Nanobody design against a putative anti-sigma-factor antagonist from Megalodesulfovibrio gigas

The binder covers a largely helical surface of this target, a patch of hydrophobic side chains bordered by serines and charged loop residues. All structures and binding effects described here come from computational prediction, not from experiment.

Target sequence: MVTHRLVMTENIVAATVSALRQAAEQAMDSGATRLQLDLARVQDLDSVGLSVLIGISMSLQRAGGALELYNVRDEVFDIIHSMRLDKHFQVHRFPTERDATSS

Starting nanobody: QVQLQESGGGLVQPGGSLRLSCAASGLISSVNVMSWYRQAPGKERELVATTYSVFPETQYADSVKGRFTISRDNAKNTVSLQMNSLKPEDTAVYYCNLVQLSGRRLYDYWGQGTQVTVSS

Co-folded model of the target and the binder:
Amino acid sequence: MVTHRLVMTENIVAATVSALRQAAEQAMDSGATRLQLDLARVQDLDSVGLSVLIGISMSLQRAGGALELYNVRDEVFDIIHSMRLDKHFQVHRFPTERDATSS
Amino acid sequence: QVQLQESGGGLVQPGGSLRLSCAASGLISSVNVMSWYRQAPGKERELVATTYSVFPETQYADSVKGRFTISRDNAKNTVSLQMNSLKPEDTAVYYCNLVQLSGRRLYDYWGQGTQVTVSS
């Protein structure tokens, strides 16, 4: 099981998603079966970006691995959750003050 | 721009079966999720079953596992719910739901619902 981690510096939208596609392909070509994406700086997701994430996830699942999303902000999580994709992606939400300090 | 039409509801005795159908028309994205929900009087609407356009897996509420089967006909944009071994607690209005992302906008469509009554 080979894990590769990527820190996203751009939103996951049509205009910017090609860099993610290329980086994911390079990681899988190098033997990665698990890909961890840090989405702390990602505030936007469109239909093209979502299709790329789905394609990456399916490729990793065929290799016996998974796509994992970390620090997923509310705006992006709402889309993933409404599309019921949070079961298919391993999704870890961005911590908030409410989540961290609720007692 | 998407319309959902449910059919197949009715009155059935406990232990009986019904097949619900939902026909989707309009601009339907190749990436979408379709679900059945139900709402009994005085209760919140609850998820029953989910199918995806791009994944083969289906999901069910625990209360219906083994009794209900969701299936999808991509050629007709139709989703069906086969309901077997029906119980009085399955009595509810059943709603078809379609969620899709178009550009940056999330669209959430609902049918008008079909009544299922399980009574002796």

Numbering runs sequentially along each chain, without an antibody scheme. Every replacement is in the binder and is compared with the parent sequence, the best design so far, which changes only when a trial improves on it.

Trial 1 combines Y52G and V99P and is predicted to bind worse. In CDR2, Y52 hydrogen-bonds to the backbone of target R84 and rests against R84 and H88, while glycine makes no lasting contact. P99 in CDR3 sits closer to target S82 and M83 than valine does, but that probably cannot make up for the missing ring.

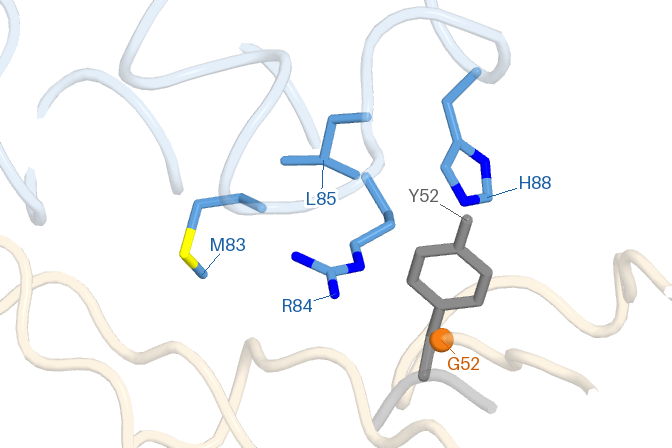
Y52G beside target M83, R84, L85 and H88, with the old side chain gray, the new one orange and target residues blue. Dashes in these pictures mark polar contacts in a single prediction; the text follows the consensus of the predictions, so the two can differ.

Trial 2, V33Y with R104Y, lowers predicted binding. Y33 in CDR1 keeps valine's contact with target M83 and adds hydrogen bonds to R84 and the S82 backbone. Y104 in CDR3 reaches target V13 but gives up arginine's salt bridge to D44, which may outweigh those gains.

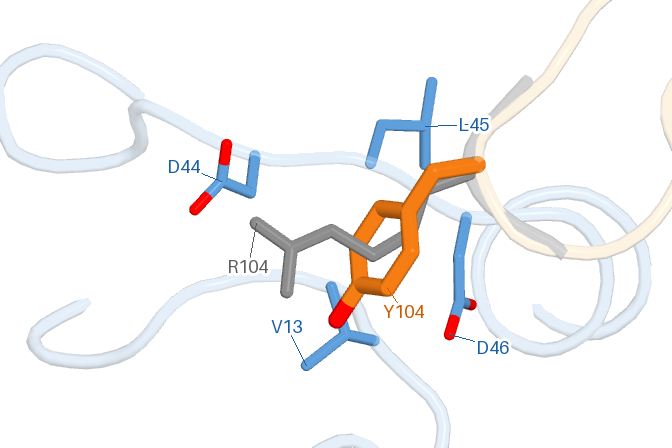
R104Y near target V13, D44, L45 and D46.

With V31L and Q100M, trial 3 is predicted to bind better. V31 in CDR1 touches target I54, whereas the longer leucine lies against S47, L50 and M83, and binder L101 also gains M83. Position 100 only grazes M83 either way. Fuller hydrophobic cover by leucine is a plausible cause, though the replacements are not separated. Both enter the parent sequence.

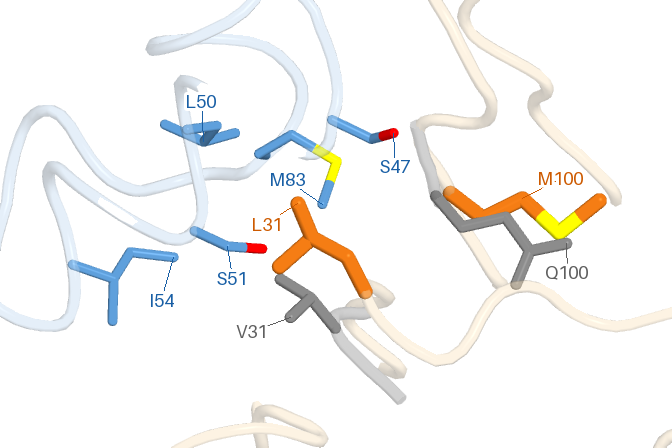
V31L and Q100M with target S47, L50, S51, I54 and M83.

Trial 4 pairs R104F with L106M, and the prediction is worse binding. Phenylalanine, like tyrosine, reaches target V13 but cannot form the salt bridge to D44, and binder L101 loses target D46. M106 in CDR3 keeps leucine's contacts with target I79, S82 and M83, so suspicion falls on the lost charge.

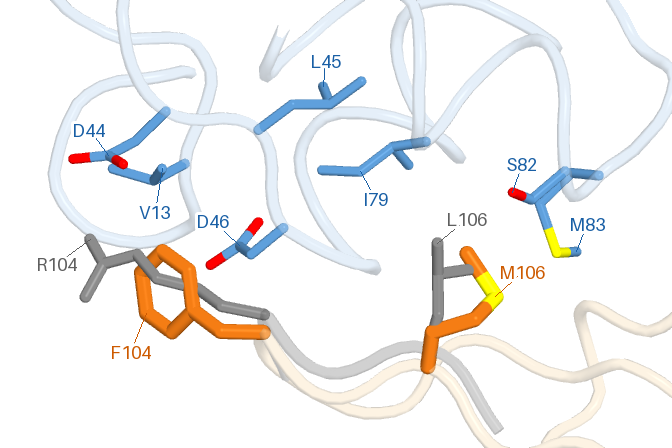
R104F and L106M with target V13, D44, D46, I79, S82 and M83.

E57D and N97G, in trial 5, are also predicted to bind worse. The shorter acid in CDR2 still hydrogen-bonds to target H88. Glycine removes the hydrogen bond from N97 to target R84, and binder L101 loses target D46. Added flexibility at the base of CDR3 may contribute, but neither replacement is isolated.

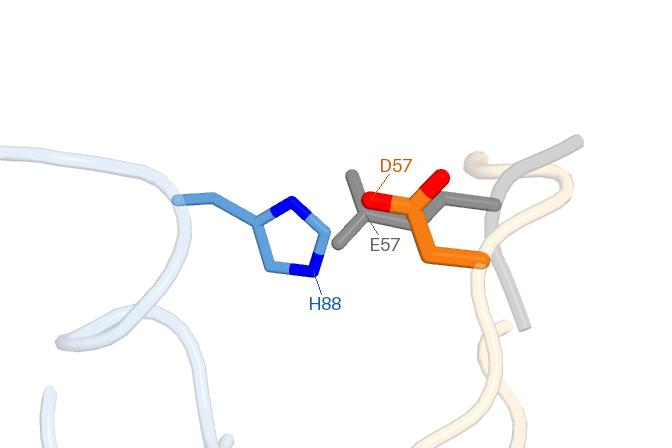
E57D next to target H88.

Trial 6 makes L31N alone, and predicted binding weakens. Asparagine hydrogen-bonds to target S51 and touches I54 but gives up S47, L50 and M83, and binder L101 also loses M83. A polar bond seems a poor exchange for covering this greasy patch.

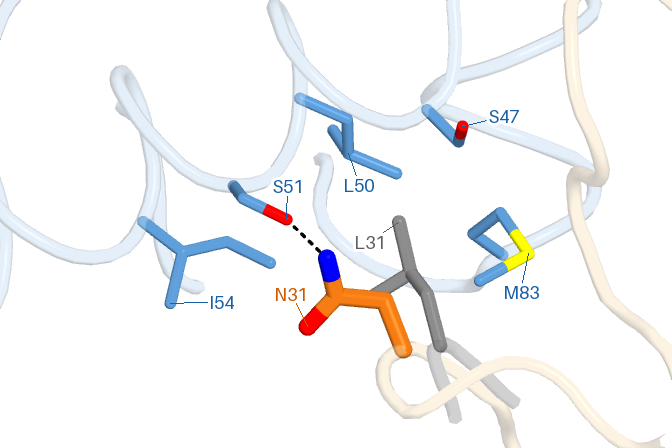
L31N among target S47, L50, S51, I54 and M83.

N97R, in trial 7, leaves predicted binding about the same and is not kept. Arginine finds no stable partner, so the hydrogen bond to target R84 disappears, as does the contact of binder L101 with target M83. That bond looks dispensable, and its loss alone is unlikely to explain trial 5.

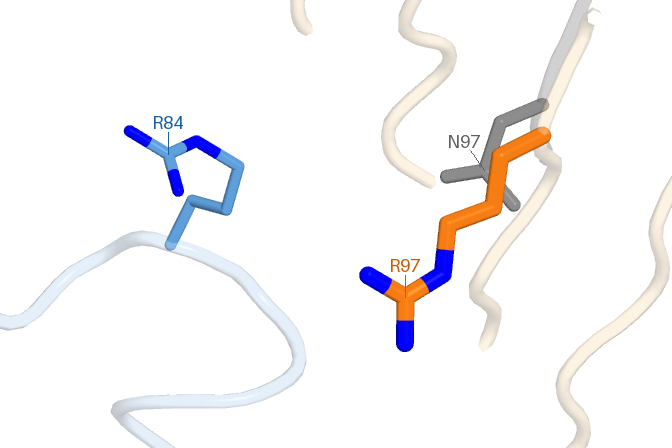
N97R near target R84.

In trial 8, L106Y is predicted to bind far worse. Leucine fits against target I79, S82 and M83, while tyrosine keeps S82 and M83 but misses I79. The long, rigid ring probably cannot settle where a branched aliphatic side chain does.

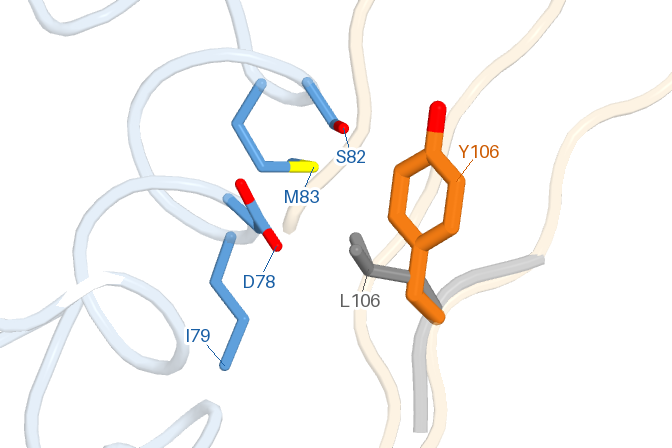
L106Y with target D78, I79, S82 and M83.

Trial 9 introduces V54L, which is predicted to bind better. Valine in CDR2 rests on target I54, whereas leucine only brushes S51, I54 and M58. These light contacts do not explain the gain. L54 joins the parent sequence.

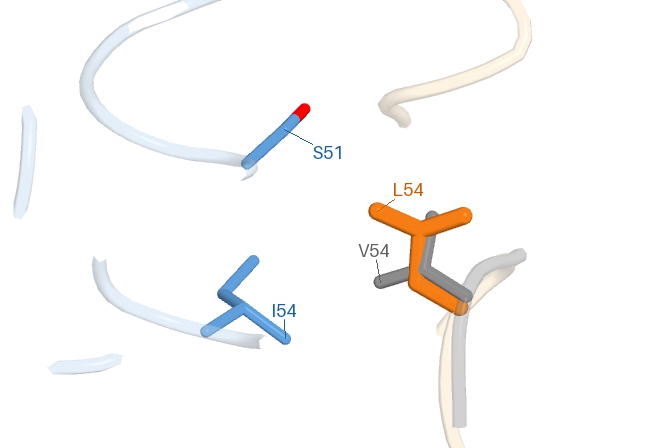
V54L beside target S51 and I54.

Predicted binding falls with V99G in trial 10. Valine only skims target S82 and M83, and glycine skims M83 alone, while binder E57 moves closer to target H88. So little direct contact is lost that valine may matter more for holding CDR3 in shape.

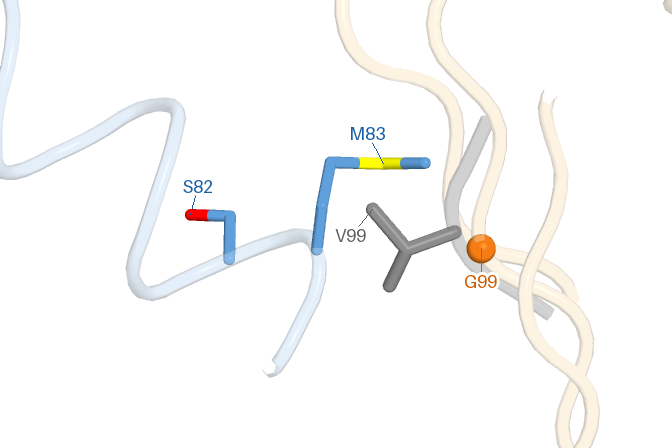
V99G near target S82 and M83.

Trial 11, L31S, is predicted to bind worse. Serine hydrogen-bonds to target S51 and the S47 backbone, and binder L54 settles onto target I54, but leucine's cover of L50 and M83 is gone. As with asparagine, hydrogen bonds here appear to be worth less than hydrophobic contact.

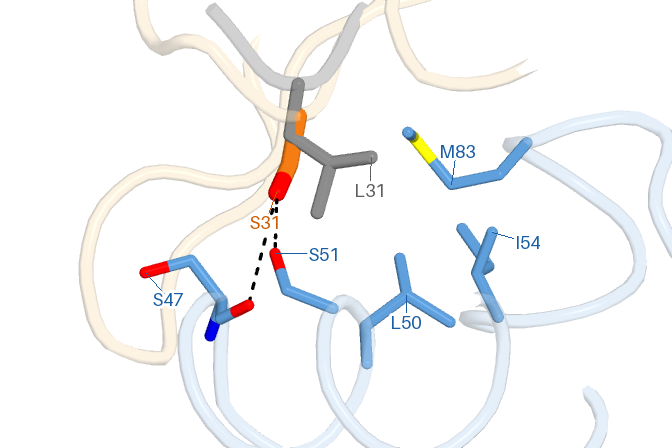
L31S among target S47, L50, S51, I54 and M83.

Trial 12 brings M100E and S102T into CDR3, and the model predicts worse binding. Before and after, position 100 just reaches target M83 and position 102 just reaches target S47. The contacts leave the result unexplained, although a new negative charge near a hydrophobic surface could be unfavorable.

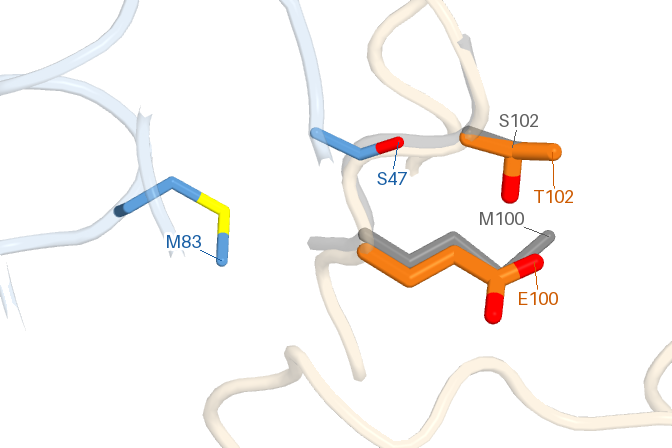
M100E and S102T with target S47 and M83.

F55T with L106W, in trial 13, is predicted to bind far worse. In the parent sequence, F55 in CDR2 covers target I54, M58, L85 and H88, and L106 covers target I79, S82 and M83. The variant cannot be placed reliably on the target, so its contacts are unknown. Shrinking one hydrophobic anchor while enlarging another may disrupt the whole fit.

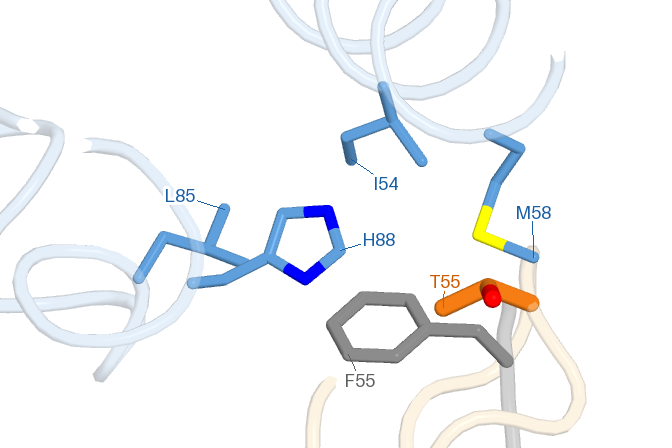
F55T with target I54, M58, L85 and H88.

For Y52P and F55L, trial 14 gives worse predicted binding. L55 touches the same target residues as phenylalanine. Proline loses tyrosine's hydrogen bond to the target R84 backbone and its contact with R84 and L85, making position 52 the likelier cause.

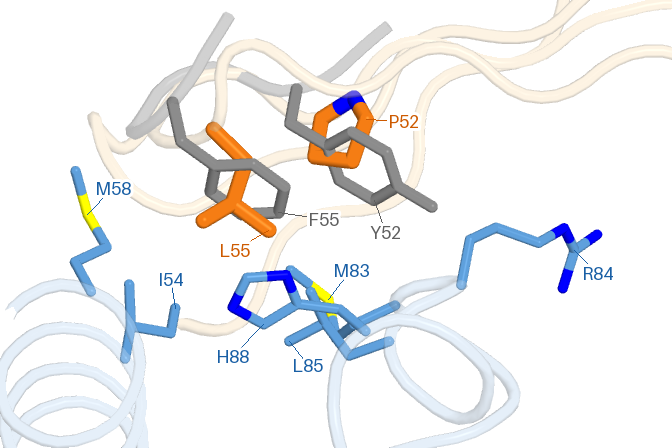
F55L and Y52P with target I54, M58, M83, R84, L85 and H88.

Trial 15 combines V99Y and L106T and is predicted to bind far worse. Y99 lies against target S82 and M83 and hydrogen-bonds to S82, but the short, polar T106 holds no consistent contact. Leaving target I79 without leucine's cover, as in trial 8, may account for much of the drop.

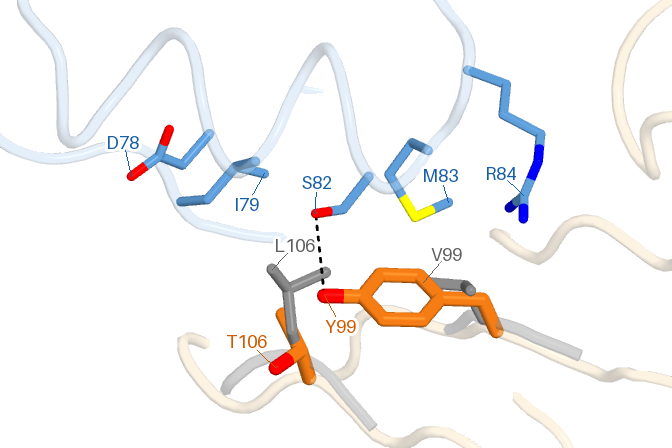
V99Y and L106T with target D78, I79, S82, M83 and R84.

T50W and F55L, in trial 16, improve predicted binding. T50 in CDR2 hardly reaches target R84, whereas tryptophan lies against it, and an indole ring suits arginine's flat, charged end. L55 keeps target I54, M58 and H88 but loses L85, and binder L54 closes on target I54. Tryptophan is an appealing explanation, but it is never tested alone. Both replacements pass into the parent sequence.

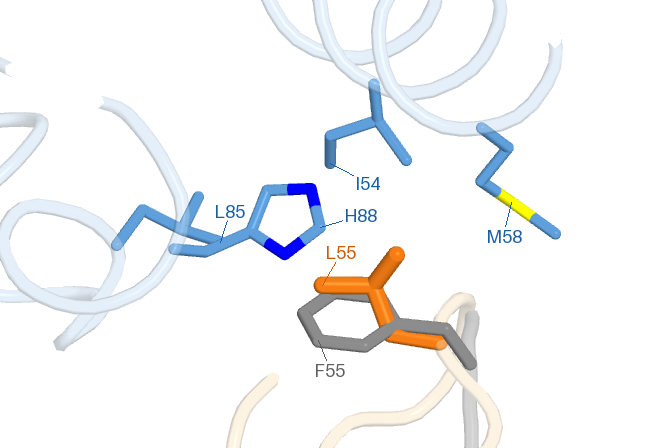
F55L with target I54, M58, L85 and H88.

Trial 17, V33I with Y52N, is predicted to bind far worse. Isoleucine keeps valine's contacts with target M83 and R84. Asparagine loses tyrosine's hold on R84 and only skirts M83 and L85, while binder L31 loses target S47. Every variant lacking Y52 fares badly, which suggests it is an anchor, though each carries another replacement.

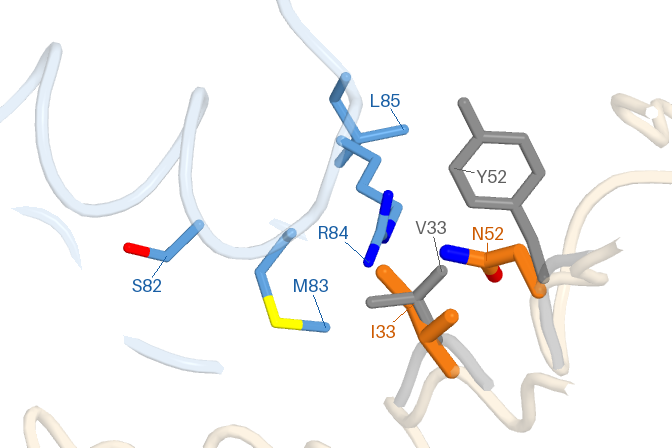
V33I and Y52N with target S82, M83, R84 and L85.

With E57A and G103L, trial 18 is predicted to bind worse. Alanine loses the hydrogen bond to target H88. L103 in CDR3 keeps glycine's backbone hydrogen bonds to target S47 but gains no contact. Either the lost bond or strain in a loop suited to glycine could be responsible.

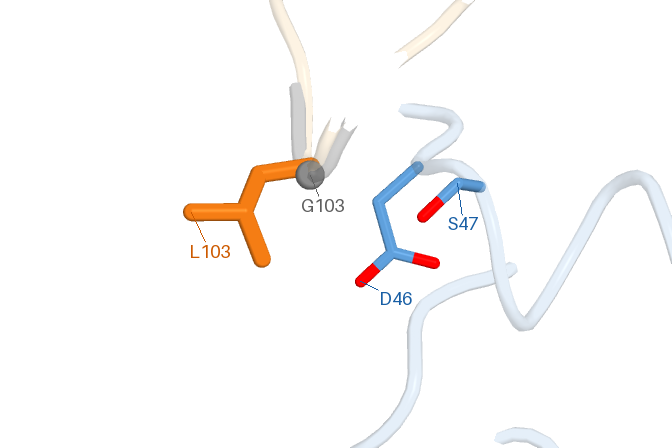
G103L beside target D46 and S47.

The best design is that of trial 16, carrying V31L, T50W, V54L, F55L and Q100M. It is predicted to bind far better than the start, and its interface is modelled with confidence.

Final nanobody: QVQLQESGGGLVQPGGSLRLSCAASGLISSLNVMSWYRQAPGKERELVAWTYSLLPETQYADSVKGRFTISRDNAKNTVSLQMNSLKPEDTAVYYCNLVMLSGRRLYDYWGQGTQVTVSS

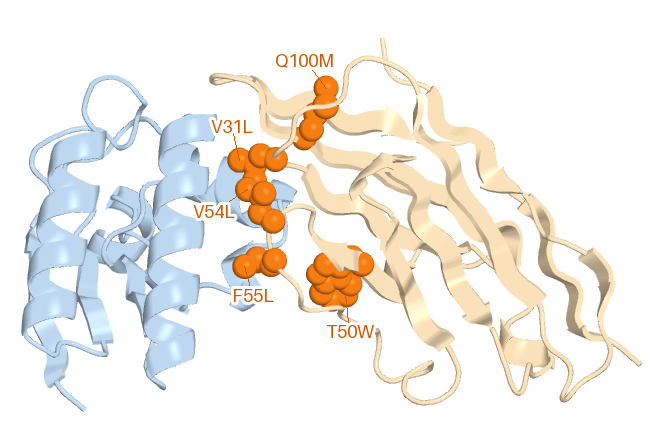
The final complex, with the target pale blue, the binder pale orange and side chains that differ from the start as orange spheres.

The predictions favor aliphatic cover of the target's helical patch. Binder L31 and L101 share target S47 and L50, binder L106 sits on target I79, S82 and M83, and binder L54 and L55 meet target I54. The clearest single-replacement evidence supports leucine over asparagine or serine at 31, over tyrosine at 106 and over valine at 54.

Around that patch, the favored design surrounds target R84 with aromatic W50 and Y52, helped by V33, L47 and hydrogen bonds from S35 and Y37. It also pairs binder R104 with target D44, E57 with target H88, and the G103 backbone with target S47, though these preferences rest on paired replacements. The predictions argue against small polar residues at 31, aromatic or short polar ones at 106, glycine at 99, and giving up the ring at 52 or the positive charge at 104. New hydrogen bonds do not appear to repay lost hydrophobic contact on this surface.